Mutations in a minibinder against a Stage 0 sporulation protein A homolog

The target was the Stage 0 sporulation protein A homolog from Bacillota.

Target sequence: MNIALCAAFLEEDIWESRLLAATFPQKFEITECNSPRGLLSMLELKPFSLLVIVLNGVAGLEAVRQLRQKAPDVPILWISDEDYSLFGYQYHVNRFLRRPVSDMELREAITSCLPMGKEGVENEKNCIM

Starting binder sequence: SKEMAEKIKSLYSLYQRRKKERPSRFNERLQRRILSLLALLEKAAEKGEEELVAYVAQKLKNIIERA

Modelled complex:
Amino acid sequence: MNIALCAAFLEEDIWESRLLAATFPQKFEITECNSPRGLLSMLELKPFSLLVIVLNGVAGLEAVRQLRQKAPDVPILWISDEDYSLFGYQYHVNRFLRRPVSDMELREAITSCLPMGKEGVENEKNCIM
Amino acid sequence: SKEMAEKIKSLYSLYQRRKKERPSRFNERLQRRILSLLALLEKAAEKGEEELVAYVAQKLKNIIERA
Repeated sequence: MNIALCAAFLEEDIWESRLLAATFPQKFEITECNSPRGLLSMLELKPFSLLVIVLNGVAGLEAVRQLRQKAPDVPILWISDEDYSLFGYQYHVNRFLRRPVSDMELREAITSCLPMGKEGVENEKNCIM
Repeated sequence: SKEMAEKIKSLYSLYQRRKKERPSRFNERLQRRILSLLALLEKAAEKGEEELVAYVAQKLKNIIERA
């Protein structure tokens, strides 16, 4: 299962590490996309369980708009520097957070976006230990 | 714990050796990624999160060895 991460150039490795910690014990593969255009292209190549967008300002707003248009059903977690929560509702993002984001907030947001088996994964409970 | 600390030290040593052997394979972005994962390992080890340490350690080992 795959998570797409689109974050600013110097932040991507920090956010990769934070996502690994926040998603454990689930073992997602994290695909880092260096731009929204790159992520849009990647949507054609593989399925994602979650899109994590960490972009400030209007660049983030445009990315989310385009991603929701191309991927109407994939959960989106959107993190930005401004309060874009109303646009989050407009584009049906599953969670919007305004930075700074604590590790606990990140874990809670990811849990709410993923089909973790507690809330909605009704068809795949047969492989559990 | 002592075992987790030893694992982290082993990974750092592996990184330093491979970088010394093949310095052109370790560009700045890869080095930042490796250091970020080492920092995660240290934080997880301080919290006693053994399963997370094992998981991230294996990912980091693979990254270093595939460089």

All structures were computed models of the binder with its target, and the binding outcomes drawn from them were predictions, not measurements.

The first candidate carried arginine in place of Lys43, a residue in the binder's second helix that formed a salt bridge with target Asp103. The mutation was predicted to be neutral and was not kept. Arg43 only grazed target Ser17, and binder Leu52 lost its contact with target Ala21. The salt bridge disappeared at no evident cost, suggesting that it contributed little.

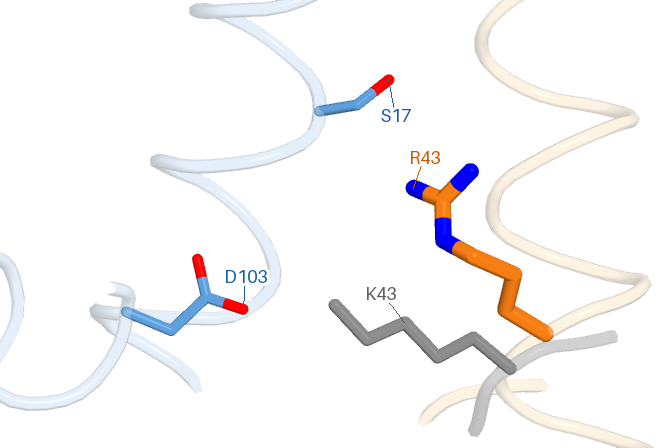
Arginine (orange) in place of binder Lys43 (gray), with target Ser17 and Asp103 in blue. Throughout, dashed lines are the polar contacts of just the one model drawn; the description keeps to bonds found in a majority of the models.

In the same helix, valine was tried in place of Leu37, which lightly touched target Ser17 and Leu20. This was predicted to be strongly deleterious relative to the starting design. The binder could no longer be placed reliably on the target. Such light contacts did not explain the loss, although a β-branched side chain may have suited the helix less well.

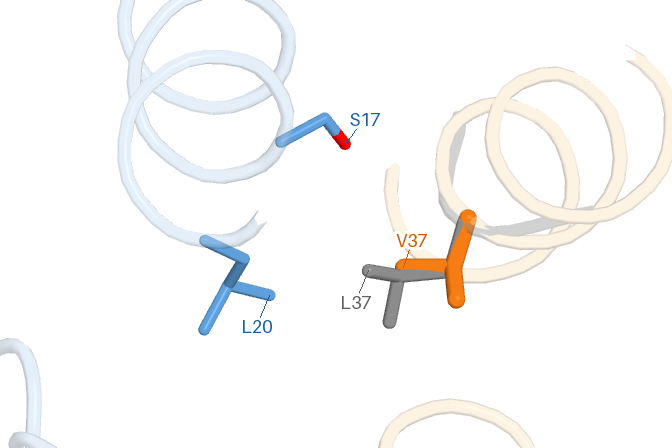
Valine in place of binder Leu37, overlaid on the earlier pose beside target Ser17 and Leu20.

Serine in place of binder Leu37 put a small polar group at the same position beside target Ser17 and Leu20. It was predicted to destabilize the complex greatly, and again no dependable binding pose emerged. Leucine was retained, and its shape may have mattered for supporting the binder's own helices.

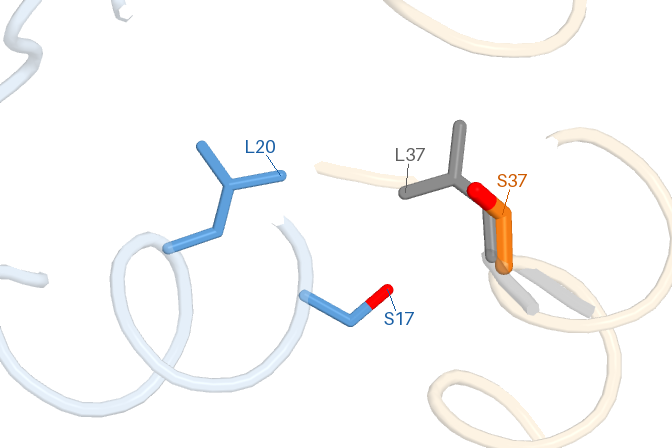
Serine in place of binder Leu37, overlaid on the earlier pose beside target Ser17 and Leu20.

In the binder's third helix, arginine was introduced in place of Leu52, which rested against target Ala21 and Phe24. The predicted effect was strongly deleterious, and the mutation was dropped. The modeled complex had no well-defined arrangement, probably because a charged group was poorly accommodated on this nonpolar patch.

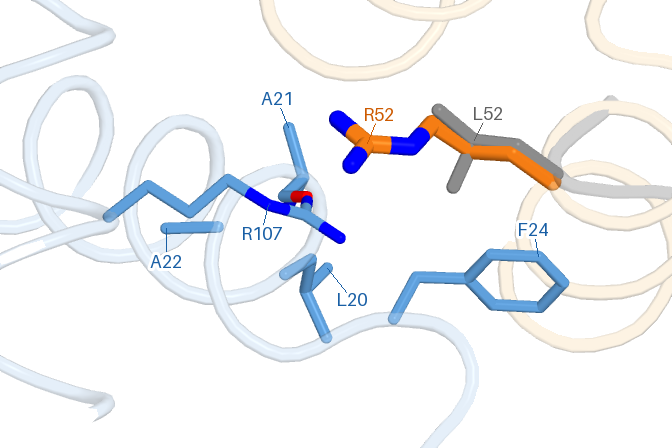
Arginine in place of binder Leu52, overlaid on the earlier pose near target Leu20, Ala21 and Phe24.

Another candidate had valine in place of Arg29, a second-helix residue that formed salt bridges with target Glu12 and Glu32. It was predicted to be deleterious, leaving the starting sequence as the best design so far. Val29 lay against target Phe9, but this nonpolar contact apparently did not make up for the lost charge pairing.

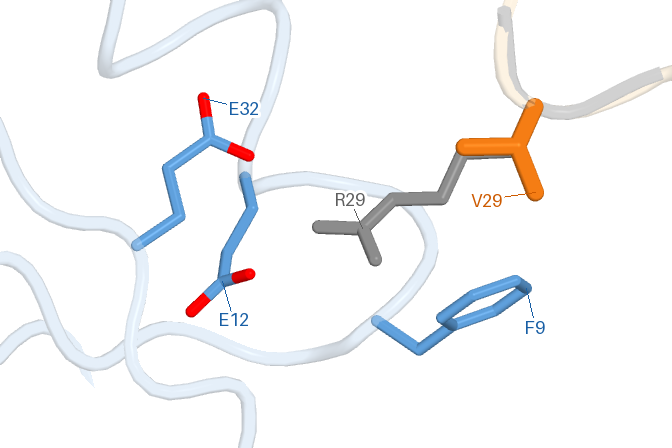
Valine in place of binder Arg29, with target Phe9, Glu12 and Glu32.

Phenylalanine in place of binder Leu52 brought an aromatic ring to the position contacting target Ala21 and Phe24. The mutation was predicted to stabilize the complex greatly, and this candidate became the best design so far. Phe52 kept both contacts and also reached target Leu20. Elsewhere, binder Arg32 gained packing against target Phe9 and a salt bridge with Glu12, while binder Arg33 paired with target Glu32. The larger ring probably covered the hydrophobic patch more fully and helped seat the neighboring helix.

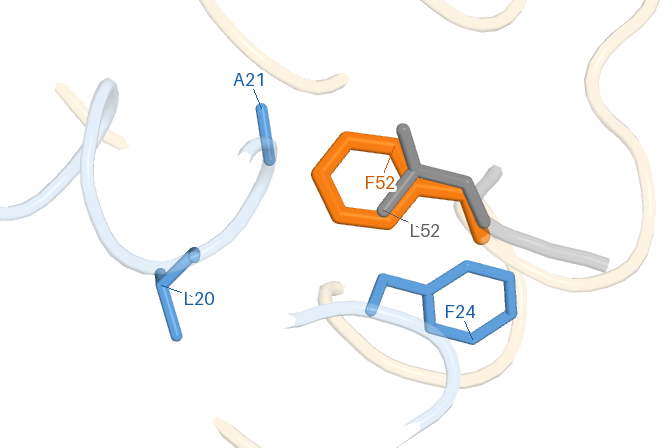
Phenylalanine in place of binder Leu52, with target Leu20, Ala21 and Phe24.

With Phe52 carried forward, the binder's third helix received asparagine in place of Glu51, which leaned on target Phe24. This was predicted to be neutral and was not adopted. Asn51 made the same contact, suggesting that the negative charge was unnecessary there.

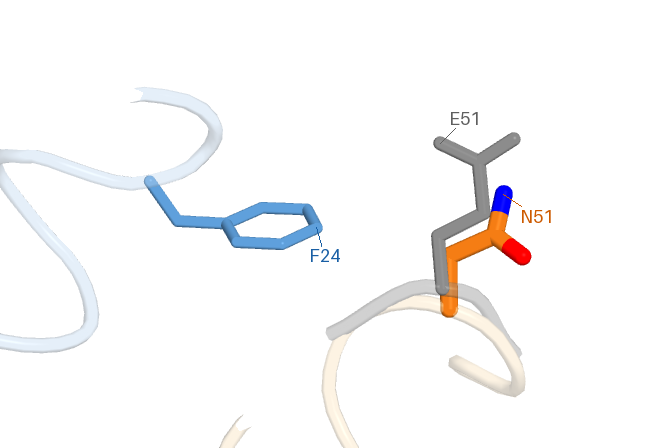
Asparagine in place of binder Glu51, with target Phe24.

One helical turn along, tryptophan was tested in place of Tyr55. In the best design so far, this tyrosine lay against target Leu20, Phe24 and Lys27 and hydrogen bonded to the backbone of target Phe28. The predicted effect was neutral, so tyrosine stayed. Trp55 preserved the packing without the hydrogen bond, and its larger ring found no new partner, consistent with an aromatic face being the main requirement.

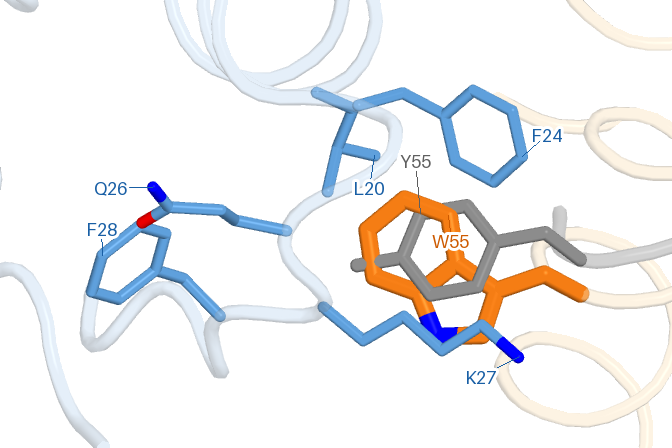
Tryptophan in place of binder Tyr55, with target Leu20, Phe24, Lys27 and Phe28.

The next candidate carried tyrosine in place of Lys59 in the third helix. At this stage the lysine touched target Leu20, hydrogen bonded to the Phe28 backbone and formed a salt bridge with Glu29. The mutation was predicted to be beneficial and joined Phe52 in the best design so far. Tyr59 gave up the lysine's polar contacts but packed against target Glu16 and Leu20 and hydrogen bonded to Glu16. Binder Arg33 gained a hydrogen bond to the target Ile30 backbone and packing against Glu32, and binder Leu37 met target Glu16. Meanwhile, binder Ser36 lost its hydrogen bond to target Ser17, and binder Leu40 its contact with target Leu20. A ring tipped with a hydroxyl plausibly suited this boundary between nonpolar and acidic surface.

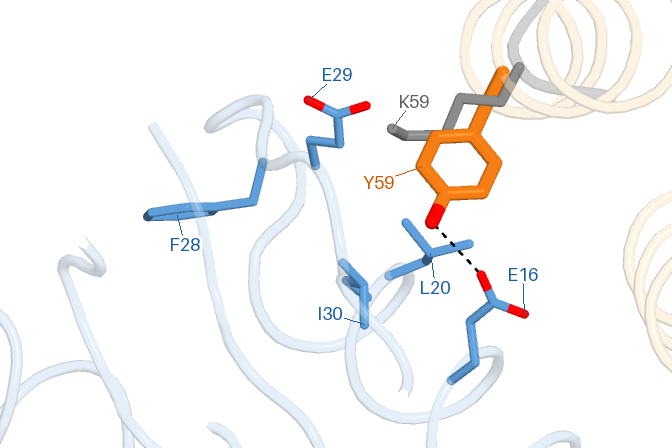
Tyrosine in place of binder Lys59, with target Glu16, Leu20, Phe28, Glu29 and Ile30.

Serine was then put in place of Arg33, which extended from the second helix to form salt bridges with target Glu16 and Glu32 and a hydrogen bond to the Ile30 backbone. A large destabilization of the complex was predicted, and arginine was kept. The binder adopted a different pose, with Ser33 hydrogen bonded to target Glu82. A short, uncharged side chain presumably could not span the glutamates at the original site.

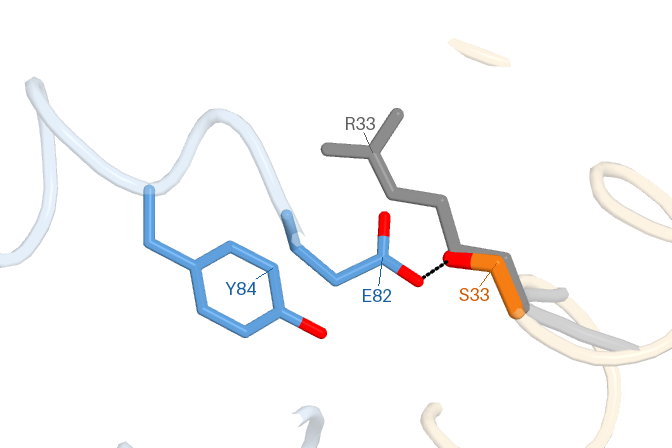
Serine in place of binder Arg33, with the earlier binder overlaid on the new pose near target Glu82 and Tyr84.

Asparagine in place of Glu49 altered a binder loop residue that had no persistent contact with the target. The mutation was predicted to be neutral and was not carried forward. Asn49 likewise found no lasting partner, as expected for a position outside the interface.

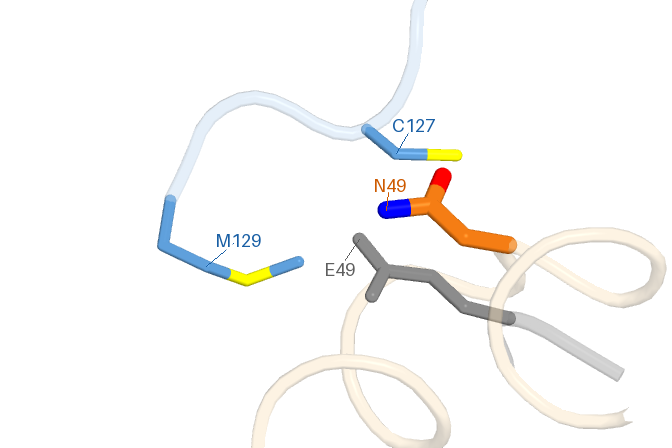
Asparagine in place of binder Glu49, with target Cys127 and Met129.

Phenylalanine in place of binder Tyr55 removed the hydroxyl from a residue that contacted target Leu20, Phe24 and Lys27 and hydrogen bonded to the Phe28 backbone. This was predicted to stabilize the complex, and Phe55 was added to the best design so far. The ring kept its packing without the hydrogen bond, and binder Tyr59 gained contact with target Glu29. The hydroxyl may have cost more to strip of water than its bond returned, although the contacts alone did not settle the reason.

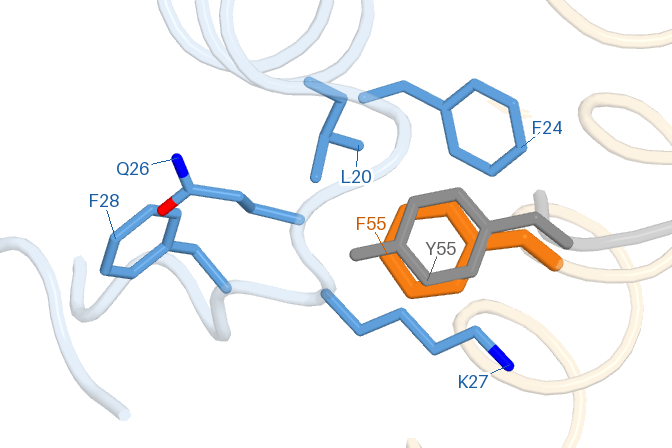
Phenylalanine in place of binder Tyr55, with target Leu20, Phe24, Lys27 and Phe28.

In the second helix, tyrosine was tried in place of Leu40, which sat against target Ser17. It was predicted to be deleterious and was set aside. Tyr40 maintained that contact and added a hydrogen bond to the Ser17 backbone, but binder Glu51 lost touch with target Phe24. The bulkier ring may have disturbed the fit of the adjacent helix.

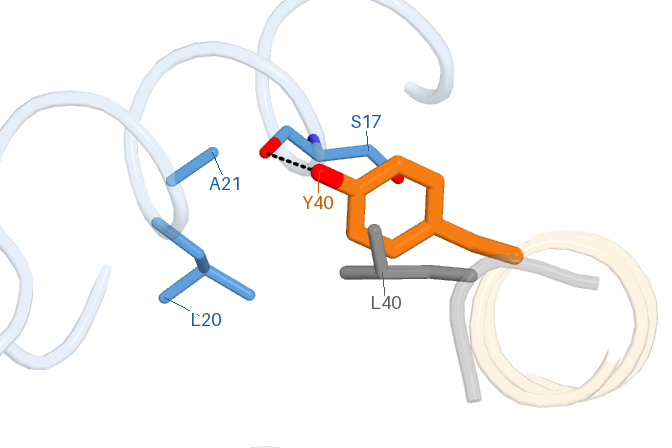
Tyrosine in place of binder Leu40, with target Ser17, Leu20 and Ala21.

A further candidate had phenylalanine in place of binder Leu37, which by now rested against target Glu16. The mutation was predicted to be strongly deleterious and was rejected. No reliable pose was obtained, so new contacts could not be assigned. Together with the valine and serine results, this suggested a closely fitted space that accepted neither a smaller side chain nor a bulky ring.

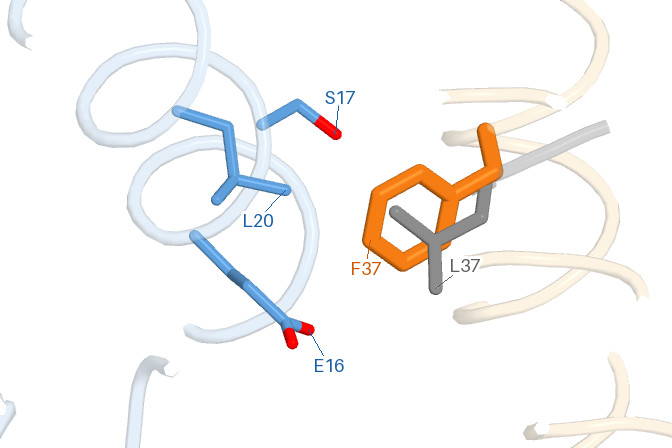
Phenylalanine in place of binder Leu37, overlaid on the earlier pose beside target Glu16, Ser17 and Leu20.

Lysine in place of binder Phe55 put a flexible, charged chain where the ring had met target Leu20, Phe24 and Lys27. It was predicted to destabilize the complex severely, and Phe55 remained. The binder shifted to another pose in which Lys55 touched target Gln90. Since tyrosine, tryptophan and phenylalanine had all supported the original pose, aromatic packing here probably helped anchor it.

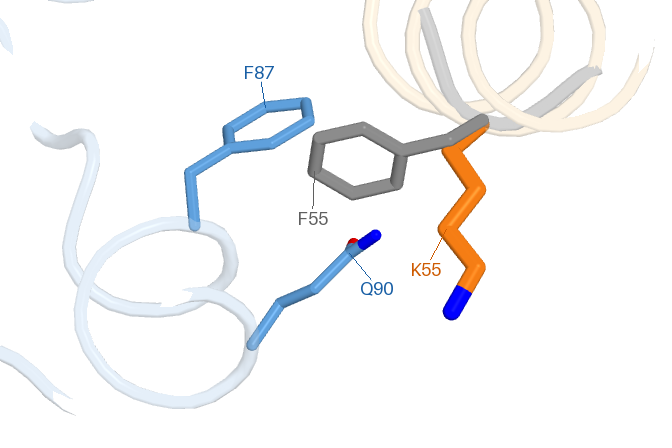
Lysine in place of binder Phe55, with the earlier binder overlaid on the new pose near target Phe87 and Gln90.

Histidine was examined in place of binder Tyr59, which packed against target Glu16, Leu20 and Glu29 and now hydrogen bonded to both Glu16 and the Ile30 backbone. The predicted effect was strongly deleterious, so tyrosine was retained. His59 preserved only the hydrogen bond to target Glu16. That bond alone appeared insufficient, and the smaller, more polar ring probably lacked the reach and surface for the other contacts.

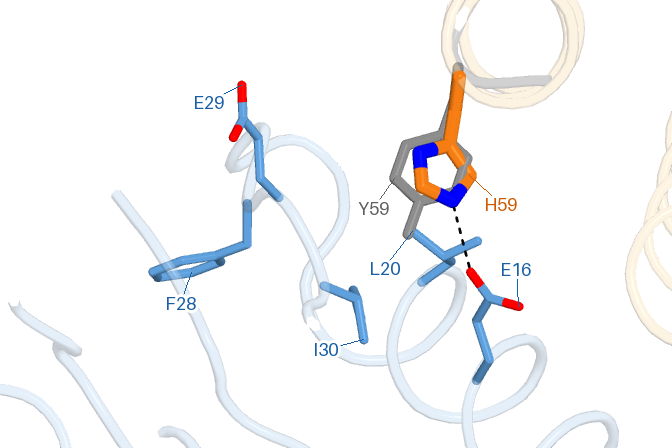
Histidine in place of binder Tyr59, with target Glu16, Leu20, Glu29 and Ile30.

Tyrosine in place of binder Leu37 introduced a ring and a hydrogen bond donor at the position touching target Glu16. This was predicted to destabilize the complex greatly and was discarded. As with every other replacement of this leucine, the binder's placement became uncertain, so the hydroxyl apparently could not offset a mismatch in shape.

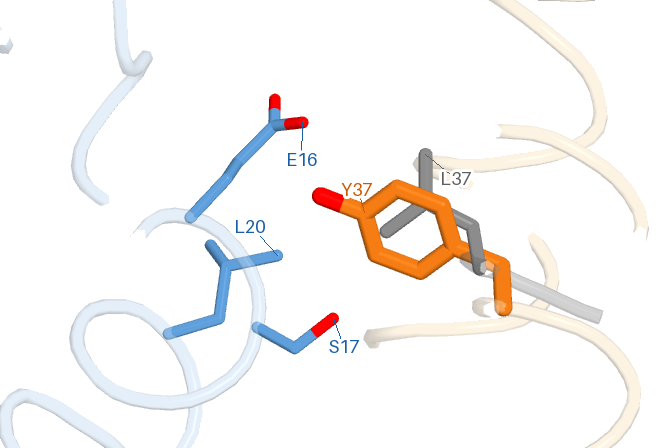
Tyrosine in place of binder Leu37, overlaid on the earlier pose beside target Glu16, Ser17 and Leu20.

Asparagine was tested in place of binder Arg33, the residue linking target Glu16, Glu32 and the Ile30 backbone. A strongly deleterious effect was predicted, and the best design so far was unchanged. The binder relocated, with Asn33 lying against target Glu82 and hydrogen bonding to it and to Tyr84. As with serine, polarity alone seemed no substitute for arginine's length and charge.

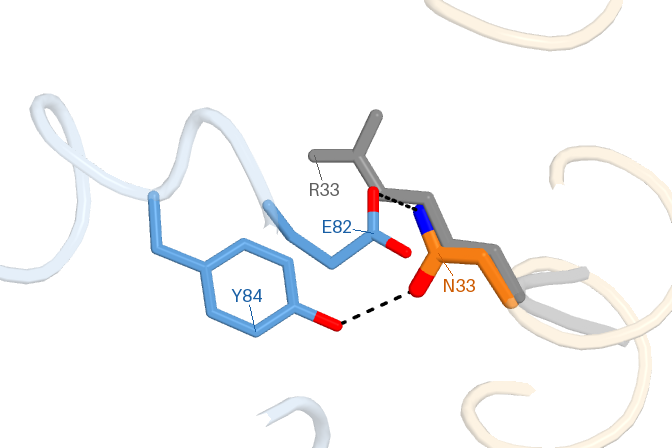
Asparagine in place of binder Arg33, with the earlier binder overlaid on the new pose near target Glu82 and Tyr84.

Phenylalanine in place of Leu35 changed a second-helix residue that made no sustained contact with the target. The mutation was predicted to be neutral and was not kept. Phe35 also stayed off the interface. Binder Glu28 gained contact with target Phe9, and binder Arg32 packed against target Leu10 and hydrogen bonded to its backbone, but these additions brought no predicted advantage.

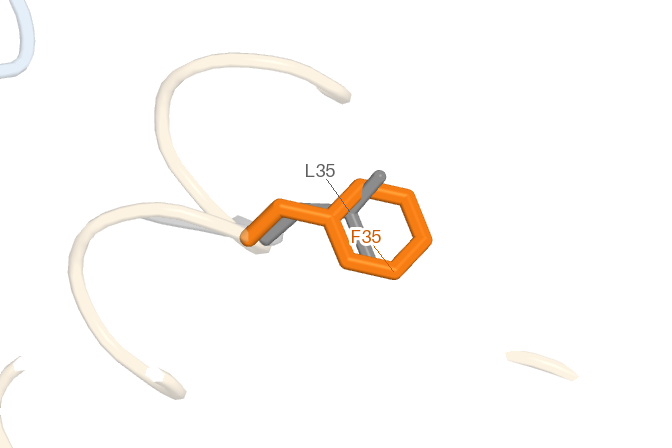
Phenylalanine in place of binder Leu35, with no target residue near enough to be shown.

The best design overall combined phenylalanine in place of Leu52, phenylalanine in place of Tyr55 and tyrosine in place of Lys59. Together these mutations were predicted to stabilize the complex greatly relative to the start, and the interface was modeled with confidence.

Final binder sequence: SKEMAEKIKSLYSLYQRRKKERPSRFNERLQRRILSLLALLEKAAEKGEEEFVAFVAQYLKNIIERA

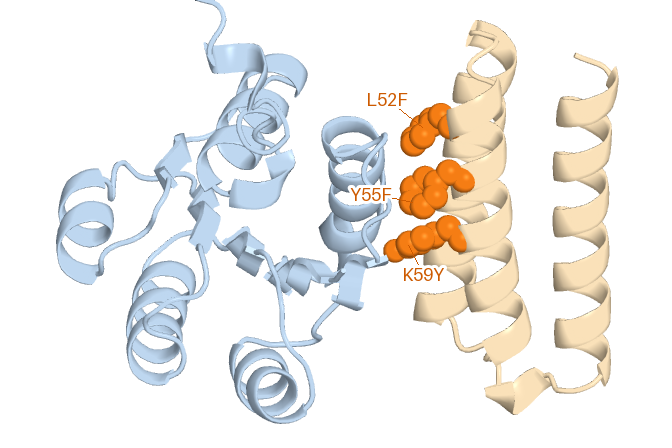
The final complex, with the target in pale blue, the binder in pale orange and binder Phe52, Phe55 and Tyr59 as orange spheres.

The predictions favored a row of aromatic residues along the binder's third helix. Phenylalanines at positions 52 and 55 covered the target's hydrophobic patch around Leu20 and Phe24, while tyrosine at 59 combined packing with hydrogen bonds to target Glu16 and the Ile30 backbone. On the second helix they favored long, positive side chains facing the target's acidic residues, above all Arg33 between target Glu16 and Glu32, and also Arg29 beside target Glu12. Leucine was preferred at binder positions 37 and 40. Binder Arg32 and Arg66 paired with target Asp13 and Glu29, respectively, but their importance was not tested.

The changes to avoid in the binder, according to the predictions, were a positive charge at 52 or 55, short uncharged residues at 29 or 33, histidine at 59, tyrosine at 40, and either smaller or aromatic side chains at 37. Binder positions 35, 43, 49 and 51 each tolerated the one mutation tried, without predicted benefit.